Target, a cysteine-rich CPCC domain-containing protein from Bacillota: MENICPVCNYNKLFEPPYDSDGYGSDEICPCCGFQFGCDDYPDKMESQRRWREEWIKKGCIWFSKGRPAPYQWNAKEQLNKKND

Starting design, a 94-residue minibinder: GIGNKEKKGKSIKINIDYLNKGKKDSMRKFFDAEEMSADEMLEEIEEFLKEQGKKLSPEAKIRLRLFLEDLLEEAKNSKKLVRQVILLDYEDLN

A model of the two together, with the target as the first chain:
Amino acid sequence: MENICPVCNYNKLFEPPYDSDGYGSDEICPCCGFQFGCDDYPDKMESQRRWREEWIKKGCIWFSKGRPAPYQWNAKEQLNKKND
Amino acid sequence: GIGNKEKKGKSIKINIDYLNKGKKDSMRKFFDAEEMSADEMLEEIEEFLKEQGKKLSPEAKIRLRLFLEDLLEEAKNSKKLVRQVILLDYEDLN
């Protein structure tokens, strides 16, 4: 299981966003602010898509002030990167 | 068409991620921005960390206080629950 946010593609989550049973980790992505197991109701994929669209529309603003963005972080590079 | 009073955005939820012997741990705190100051929120977080055998470094305490002050201001101006995440790593905890 990968520690990658399915909304914004940030790849340094502390936990996989969902476990093998599909339950959310309760982690808040520091990059986009999506909380796994909270913001994914009633439809996980649609909720993630809408959150991503809003996050992009607002300018891909790094969400957390208490867990700052990595040095030279770039949202467009992150969104375009394929993670194996 | 609301059937009762809407919940006001004066509530704060913080995920506090901290490192414990090289392993990540997390705590969730809920605060009422109308009833708590940044200092009171800081005291609660310090008490929790003390229970875990941890103490904020002076630099981390300043950073955390500023974080809580900003969050309190955001909550006072919001109609929704304000959520945030903070990381306290080994340099933040002595």

The site combined target strand residues, including Asp26, Glu27, Ile28 and Gln35, with loops carrying Phe14, Glu15, Pro30, Asp39 and the stretch from Phe63 to Arg67. The binder met it with three strands and its second helix. All structures and binding outcomes here were computed, with no affinity measurements behind them. Each variant was compared with its parent sequence, the best design up to that point.

## Variant 1

Arg28→Met/Asp70→Thr/Val85→Ala was a poorer predicted binder than the starting design. In the parent, binder Arg28 formed a salt bridge with target Asp26, Val85 rested against target Pro30, and Asp70 had no consistent partner. The variant could not be placed reliably. Removing the charge at 28 or shrinking the side chain at 85 could each have contributed.

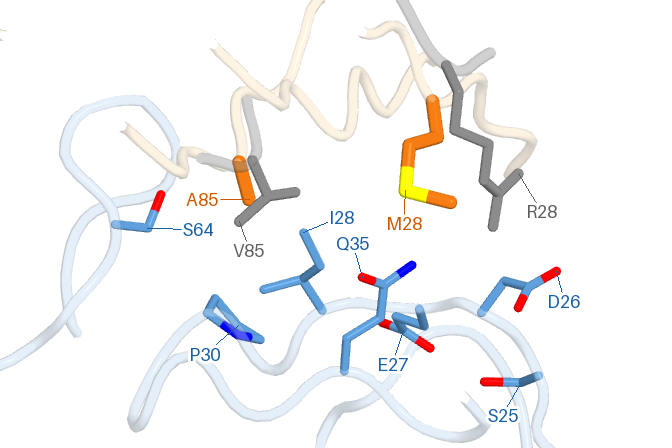
Val85→Ala and Arg28→Met with target Asp26, Ile28 and Pro30; old side chains are gray, new ones orange and target residues blue. Only one of the repeated predictions is pictured each time, with dashes for its possible hydrogen bonds; a bond that most other predictions lack is treated as absent in the text.

## Variant 2

Lys13→Asn/Phe67→Gln/Val85→Arg scored below the parent. Binder Lys13 had hydrogen-bonded to target Gln35, and Phe67 had lain against target Lys65 and Gly66. No dependable binding mode emerged. A long, charged arginine may have fitted badly beside target Pro30, but its effect was not isolated.

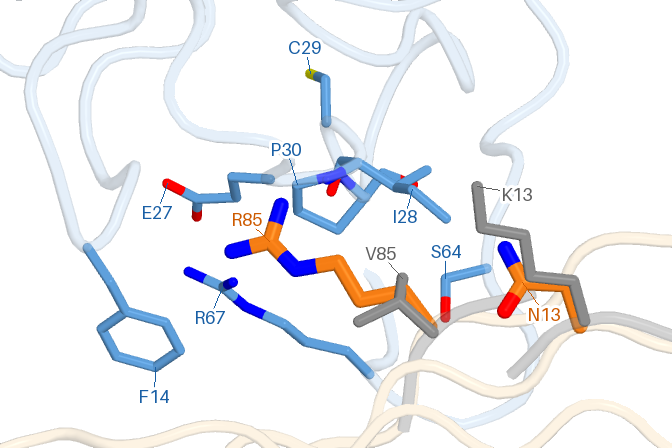
Val85→Arg and Lys13→Asn, overlaid on the parent's pose, with target Ile28, Pro30 and Ser64.

## Variant 3

Arg28→Val alone was predicted to destabilize the complex. Valine could not reproduce the salt bridge to target Asp26, and the binder's placement became uncertain. This acidic patch probably needed a partner able to donate side-chain hydrogen bonds.

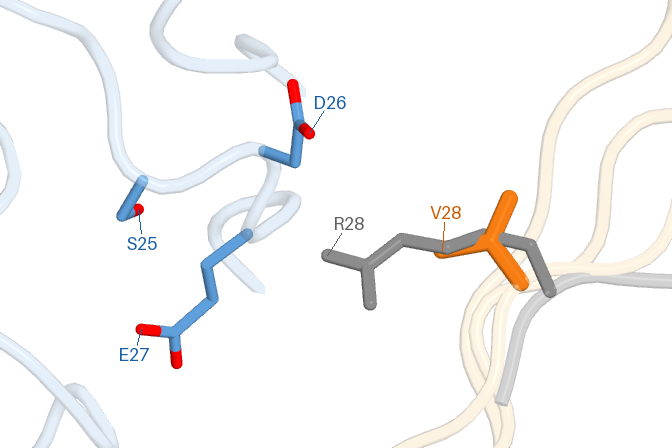
Arg28→Val with target Ser25, Asp26 and Glu27.

## Variant 4

Lys13→Ser/Asp17→Ser/Ile86→Val gave a predicted loss. In the parent, Lys13 reached target Gln35, Asp17 touched target Phe14 and paired with Arg67, and Ile86 met target Gly66. All three side chains became shorter and perhaps fell out of reach, though the modelled complex was too uncertain to tell.

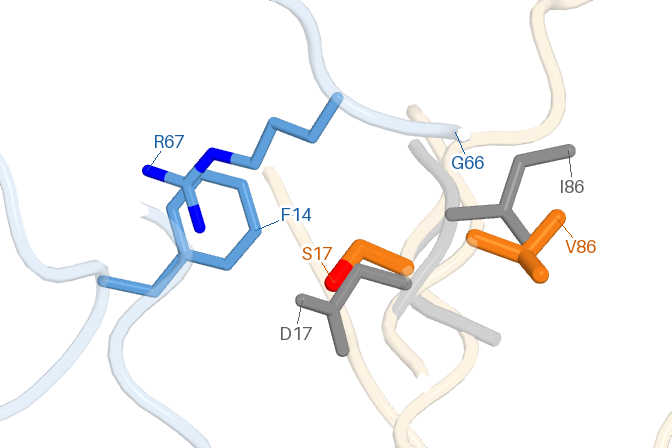
Asp17→Ser and Ile86→Val with target Phe14, Gly66 and Arg67.

## Variant 5

Tyr18→Val gave a large predicted gain and entered the parent sequence. The tyrosine, in the first strand, had no persistent target contact, and valine only grazed target Phe14, so direct contacts did not explain the result.

Elsewhere, binder Val85 gained contact with target Ile28 and a backbone hydrogen bond to Arg67. Binder Arg83 switched its hydrogen bond from target Gln35 to the Gly33 backbone, while Arg28 lost its salt bridge to target Asp26 and Ile86 eased away from target Gly66. Valine favors strand conformations and may have helped seat the binder's sheet.

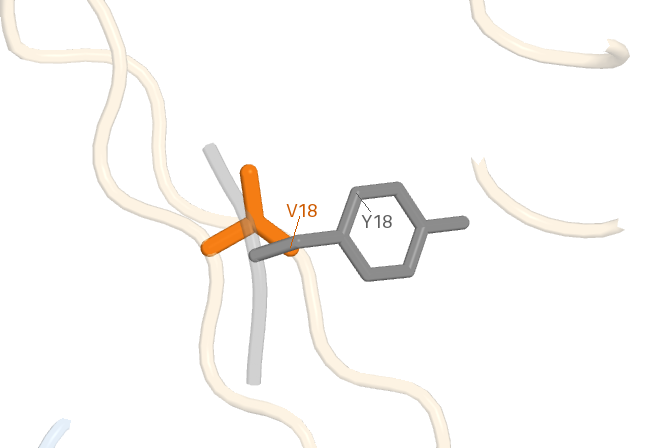
Tyr18→Val, with no target residue near enough to be drawn.

## Variant 6

With Val85→Gln, the modelled interaction got much weaker. This third-strand valine had nestled among target Ile28, Pro30 and Arg67. Glutamine hydrogen-bonded to the Ile28 backbone but gave up Pro30 and Arg67, including the backbone bond to the latter. Binder Asp17 also lost its salt bridge. The spot appeared to suit a compact, nonpolar side chain that let the two backbones meet.

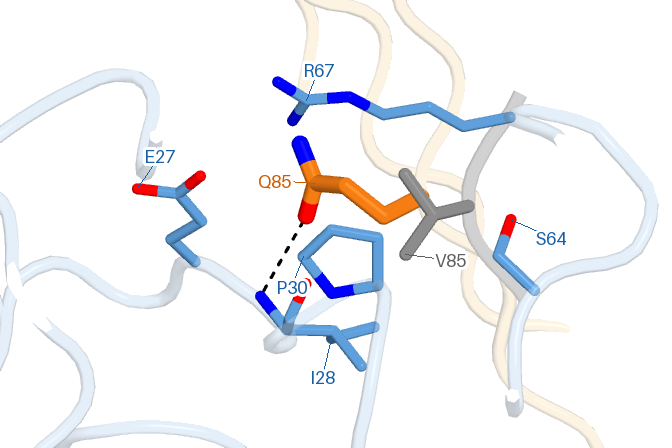
Val85→Gln with target Ile28, Pro30, Ser64 and Arg67.

## Variant 7

Arg28→His scored about level with the parent and was not kept. Arginine's salt bridge, now to target Glu15, became a hydrogen bond, and its bond to the target backbone moved from Ser25 to Asp26. Polar contacts apparently sufficed at this second-strand position without a full positive charge.

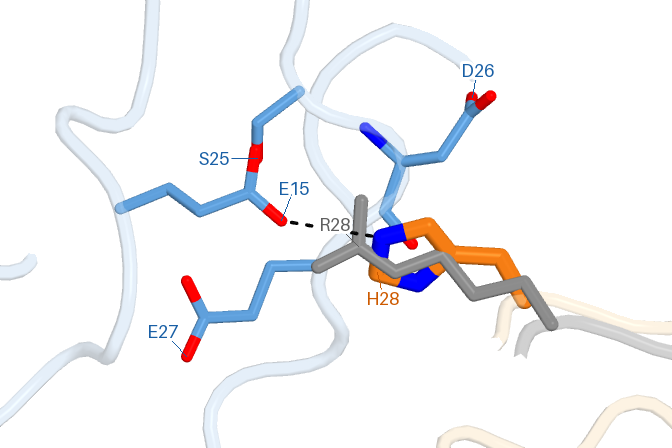
Arg28→His with target Glu15, Ser25, Asp26 and Glu27.

## Variant 8

Asp17→Met/Phe67→Ser/Ile86→His was a far poorer predicted binder. All three original residues had bordered the target's Lys65–Arg67 segment, Ile86 only lightly. Losing a salt bridge and an aromatic contact together may have loosened the hold on that loop, but there was no trustworthy placement to confirm it.

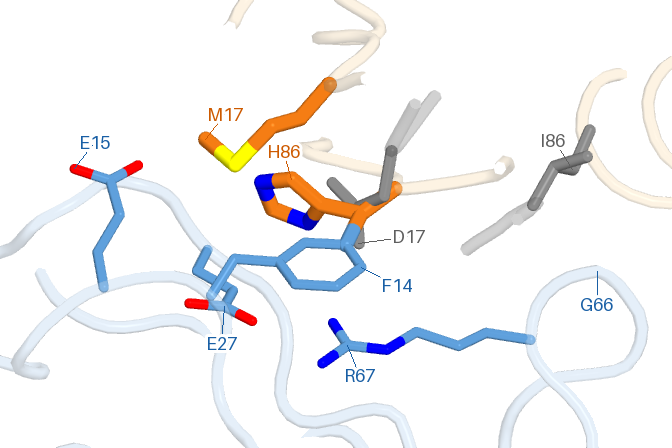
Asp17→Met and Ile86→His with target Phe14, Glu27, Gly66 and Arg67.

## Variant 9

Asn4→Ile/Arg83→Lys/Val85→Gln scored far below the parent. Binder loop position 4 had no regular partner before or after. Lys83 preserved the salt bridge to target Asp39 but lacked arginine's contacts with Gly33 and Phe63. Gln85 again lost target Pro30 and Arg67, and given variant 6 it was the likeliest cause.

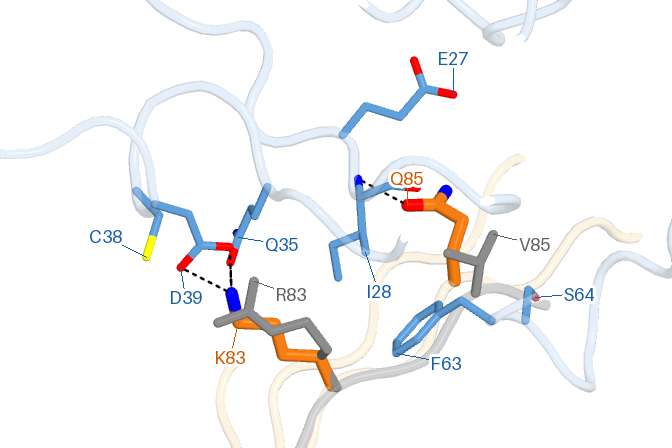
Val85→Gln and Arg83→Lys with target Ile28, Asp39, Phe63 and Ser64.

## Variant 10

Gly3→Arg/Asp17→Ala/Val85→Met was predicted to destabilize the complex severely. Binder Gly3 had made no lasting contact, whereas Asp17 and Val85 both engaged target Arg67. Alanine removed a charge and methionine may have been too long for valine's space, although the variant's geometry remained unresolved.

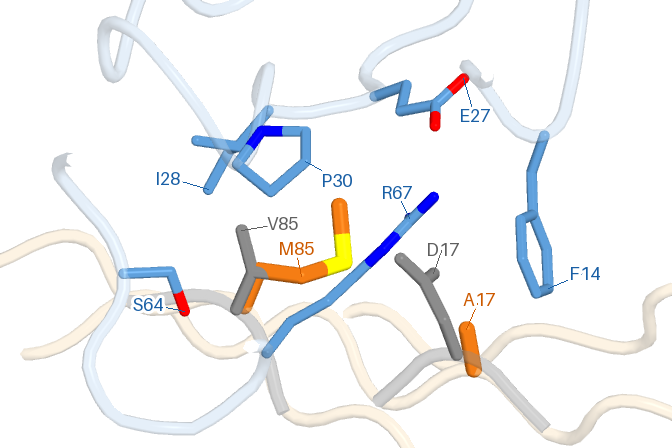
Val85→Met and Asp17→Ala, overlaid on the parent's pose, with target Phe14, Pro30 and Arg67.

## Variant 11

Arg83→Ser left predicted binding essentially unchanged, and the parent stayed. Arginine had contacted target Ile28, Gly33 and Phe63 and formed a salt bridge with Asp39. Serine merely brushed Ile28 and Phe63, and binder Asn15 lost its bond to the target Asp26 backbone. The well-connected arginine thus seemed to add little overall, perhaps because stripping water from charged groups offsets the benefit of pairing them.

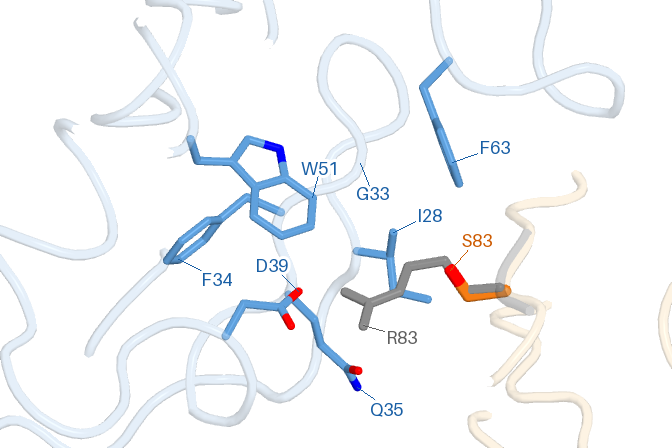
Arg83→Ser with target Ile28, Gly33, Asp39 and Phe63.

## Variant 12

Asn4→Trp/Val85→Leu/Ile86→Gln brought a large predicted loss. Of the replaced residues, only Val85 had been closely engaged, and the variant found no convincing orientation. Leucine is also nonpolar, so size and branching may have mattered at 85, but the accompanying mutations could have shared the blame.

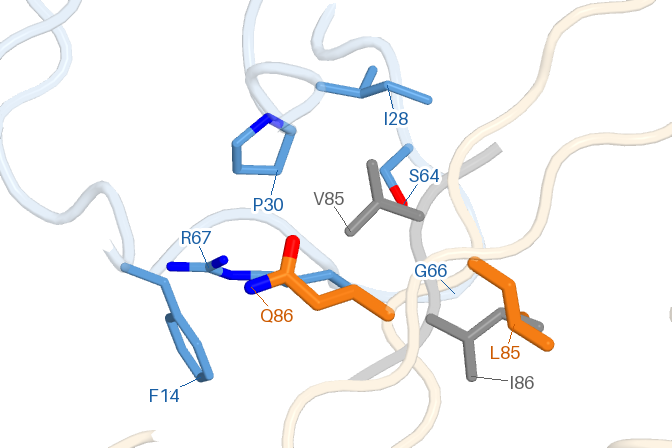
Val85→Leu and Ile86→Gln, overlaid on the parent's pose, with target Ile28, Pro30 and Gly66.

## Variant 13

Asn4→Leu/Arg83→Glu/Ile86→Gln made the modelled interaction far weaker. The binder's position was poorly defined. Glutamate put a negative charge where arginine had paired with target Asp39, plausibly a greater cost than neutral serine. However, Gln86 also appeared in variant 12 and could not be ruled out.

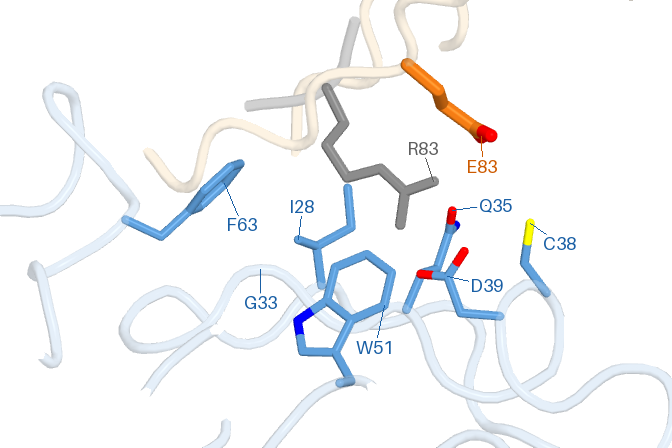
Arg83→Glu, overlaid on the parent's pose, with target Ile28, Asp39 and Phe63.

## Variant 14

Glu6→Pro/Lys13→Val/Arg83→Lys was a better predicted binder, and all three mutations were carried forward. Binder position 13 traded contact with target Gln35 for a nonpolar contact with Ile28. Lys83 retained target Ile28, Gly33 and Asp39, while binder Asn15 moved its hydrogen bond from the target backbone at Asp26 to Ile28. Loop position 6 remained unengaged. Better coverage of target Ile28 was a plausible reason, though no mutation was tested alone.

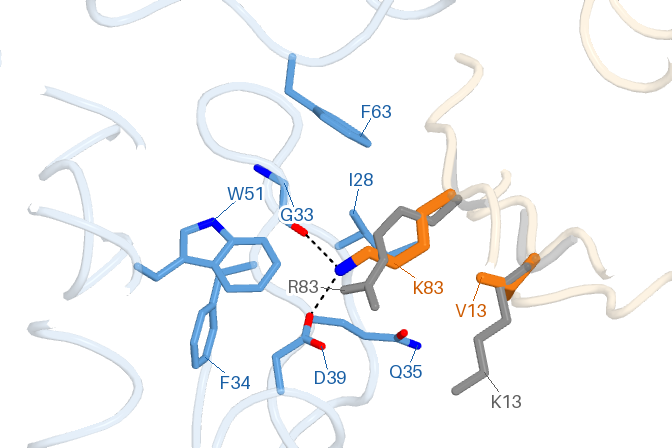
Arg83→Lys and Lys13→Val with target Ile28, Gly33, Gln35 and Asp39.

## Variant 15

Asp17→Asn/Arg28→Gln/Gln84→Asn was predicted to stabilize the complex and became the parent sequence. Asn17 stayed against target Phe14 and replaced the Arg67 salt bridge with a hydrogen bond, removing a negative charge near target Glu27. Gln28 gave up target Glu15 and bonded to the Asp26 backbone. Asn84 kept its bond to target Ser64 and exchanged Lys65 for Phe63, while binder Val85 lost target Pro30. Relief of charge repulsion may have contributed.

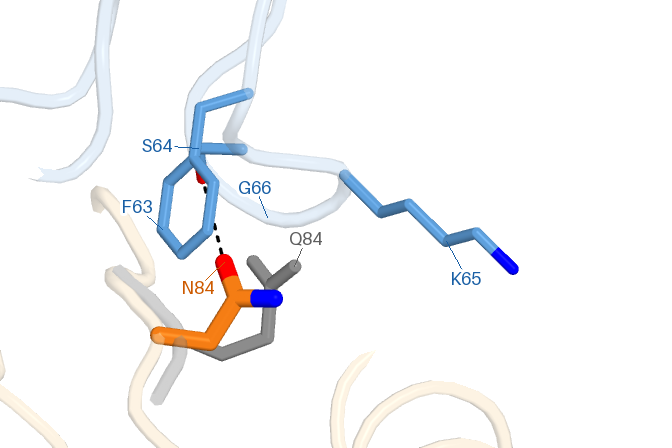
Gln84→Asn with target Phe63, Ser64, Lys65 and Gly66.

## Variant 16

Asn17→Asp scored far below the new parent. Aspartate kept target Phe14 and restored the salt bridge to Arg67, but the binder shifted and its Asn15 lost the bond to the target Ile28 backbone. This single reversal indicated that the neutral amide mattered in this background.

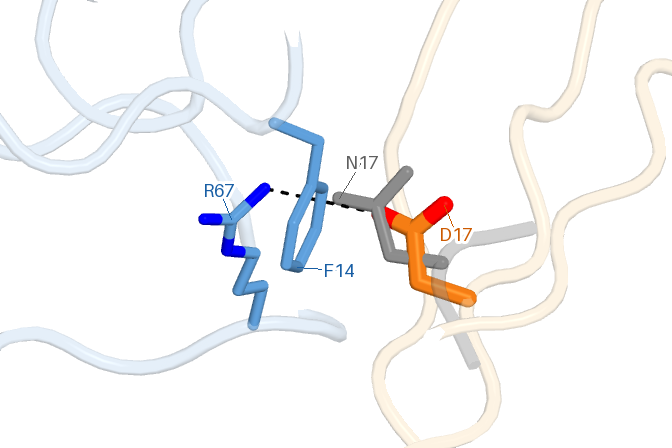
Asn17→Asp with target Phe14 and Arg67.

## Variant 17

Asn17→Glu produced a predicted loss. Glutamate also touched target Phe14 and formed a salt bridge with Arg67, but sat near target Glu27. Binder Leu87 lost target Phe14, although Val85 regained target Pro30. Both acids fared worse than asparagine, suggesting that charge, more than length, was the problem.

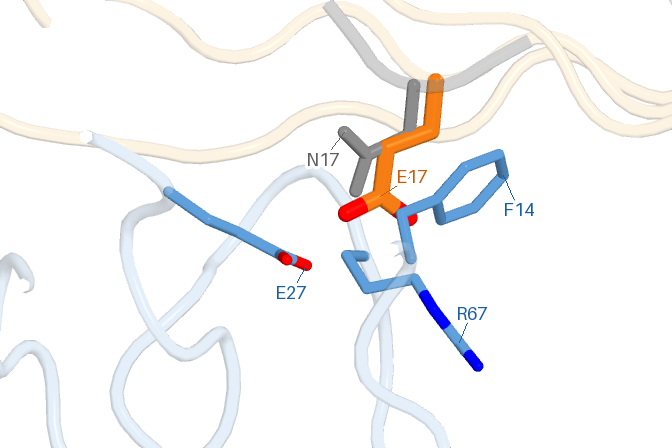
Asn17→Glu with target Phe14, Glu27 and Arg67.

## Final design and target preferences

Variant 15 was the best overall, a far better predicted binder than the start: GIGNKPKKGKSIVININVLNKGKKDSMQKFFDAEEMSADEMLEEIEEFLKEQGKKLSPEAKIRLRLFLEDLLEEAKNSKKLVKNVILLDYEDLN

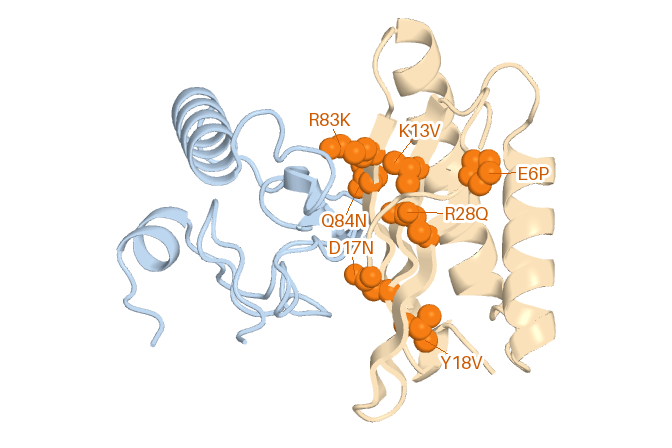
The final complex, with the target pale blue, the binder pale orange and side chains differing from the start as orange spheres.

The predictions favored a binder strand whose backbone, at Val85 and Leu87, hydrogen-bonded to the target's Ser64–Arg67 loop, with those side chains covering target Ile28 and Phe14. Compact, nonpolar valine suited position 85. Every variant replacing it scored lower, though only glutamine was tested alone. In the binder's first strand, valine was preferred to tyrosine at 18, apparently indirectly, and neutral asparagine to either acid at 17.

Binder position 28 appeared to need a hydrogen-bond donor facing the target's acidic patch, with arginine, histidine and glutamine all accommodated. Position 83 tolerated arginine, lysine or serine. The predictions argued against longer or polar side chains at 85, negative charge at 17, nonpolar residues at 28 and, less certainly, an acid at 83 or polar replacements for Phe67 and Ile86.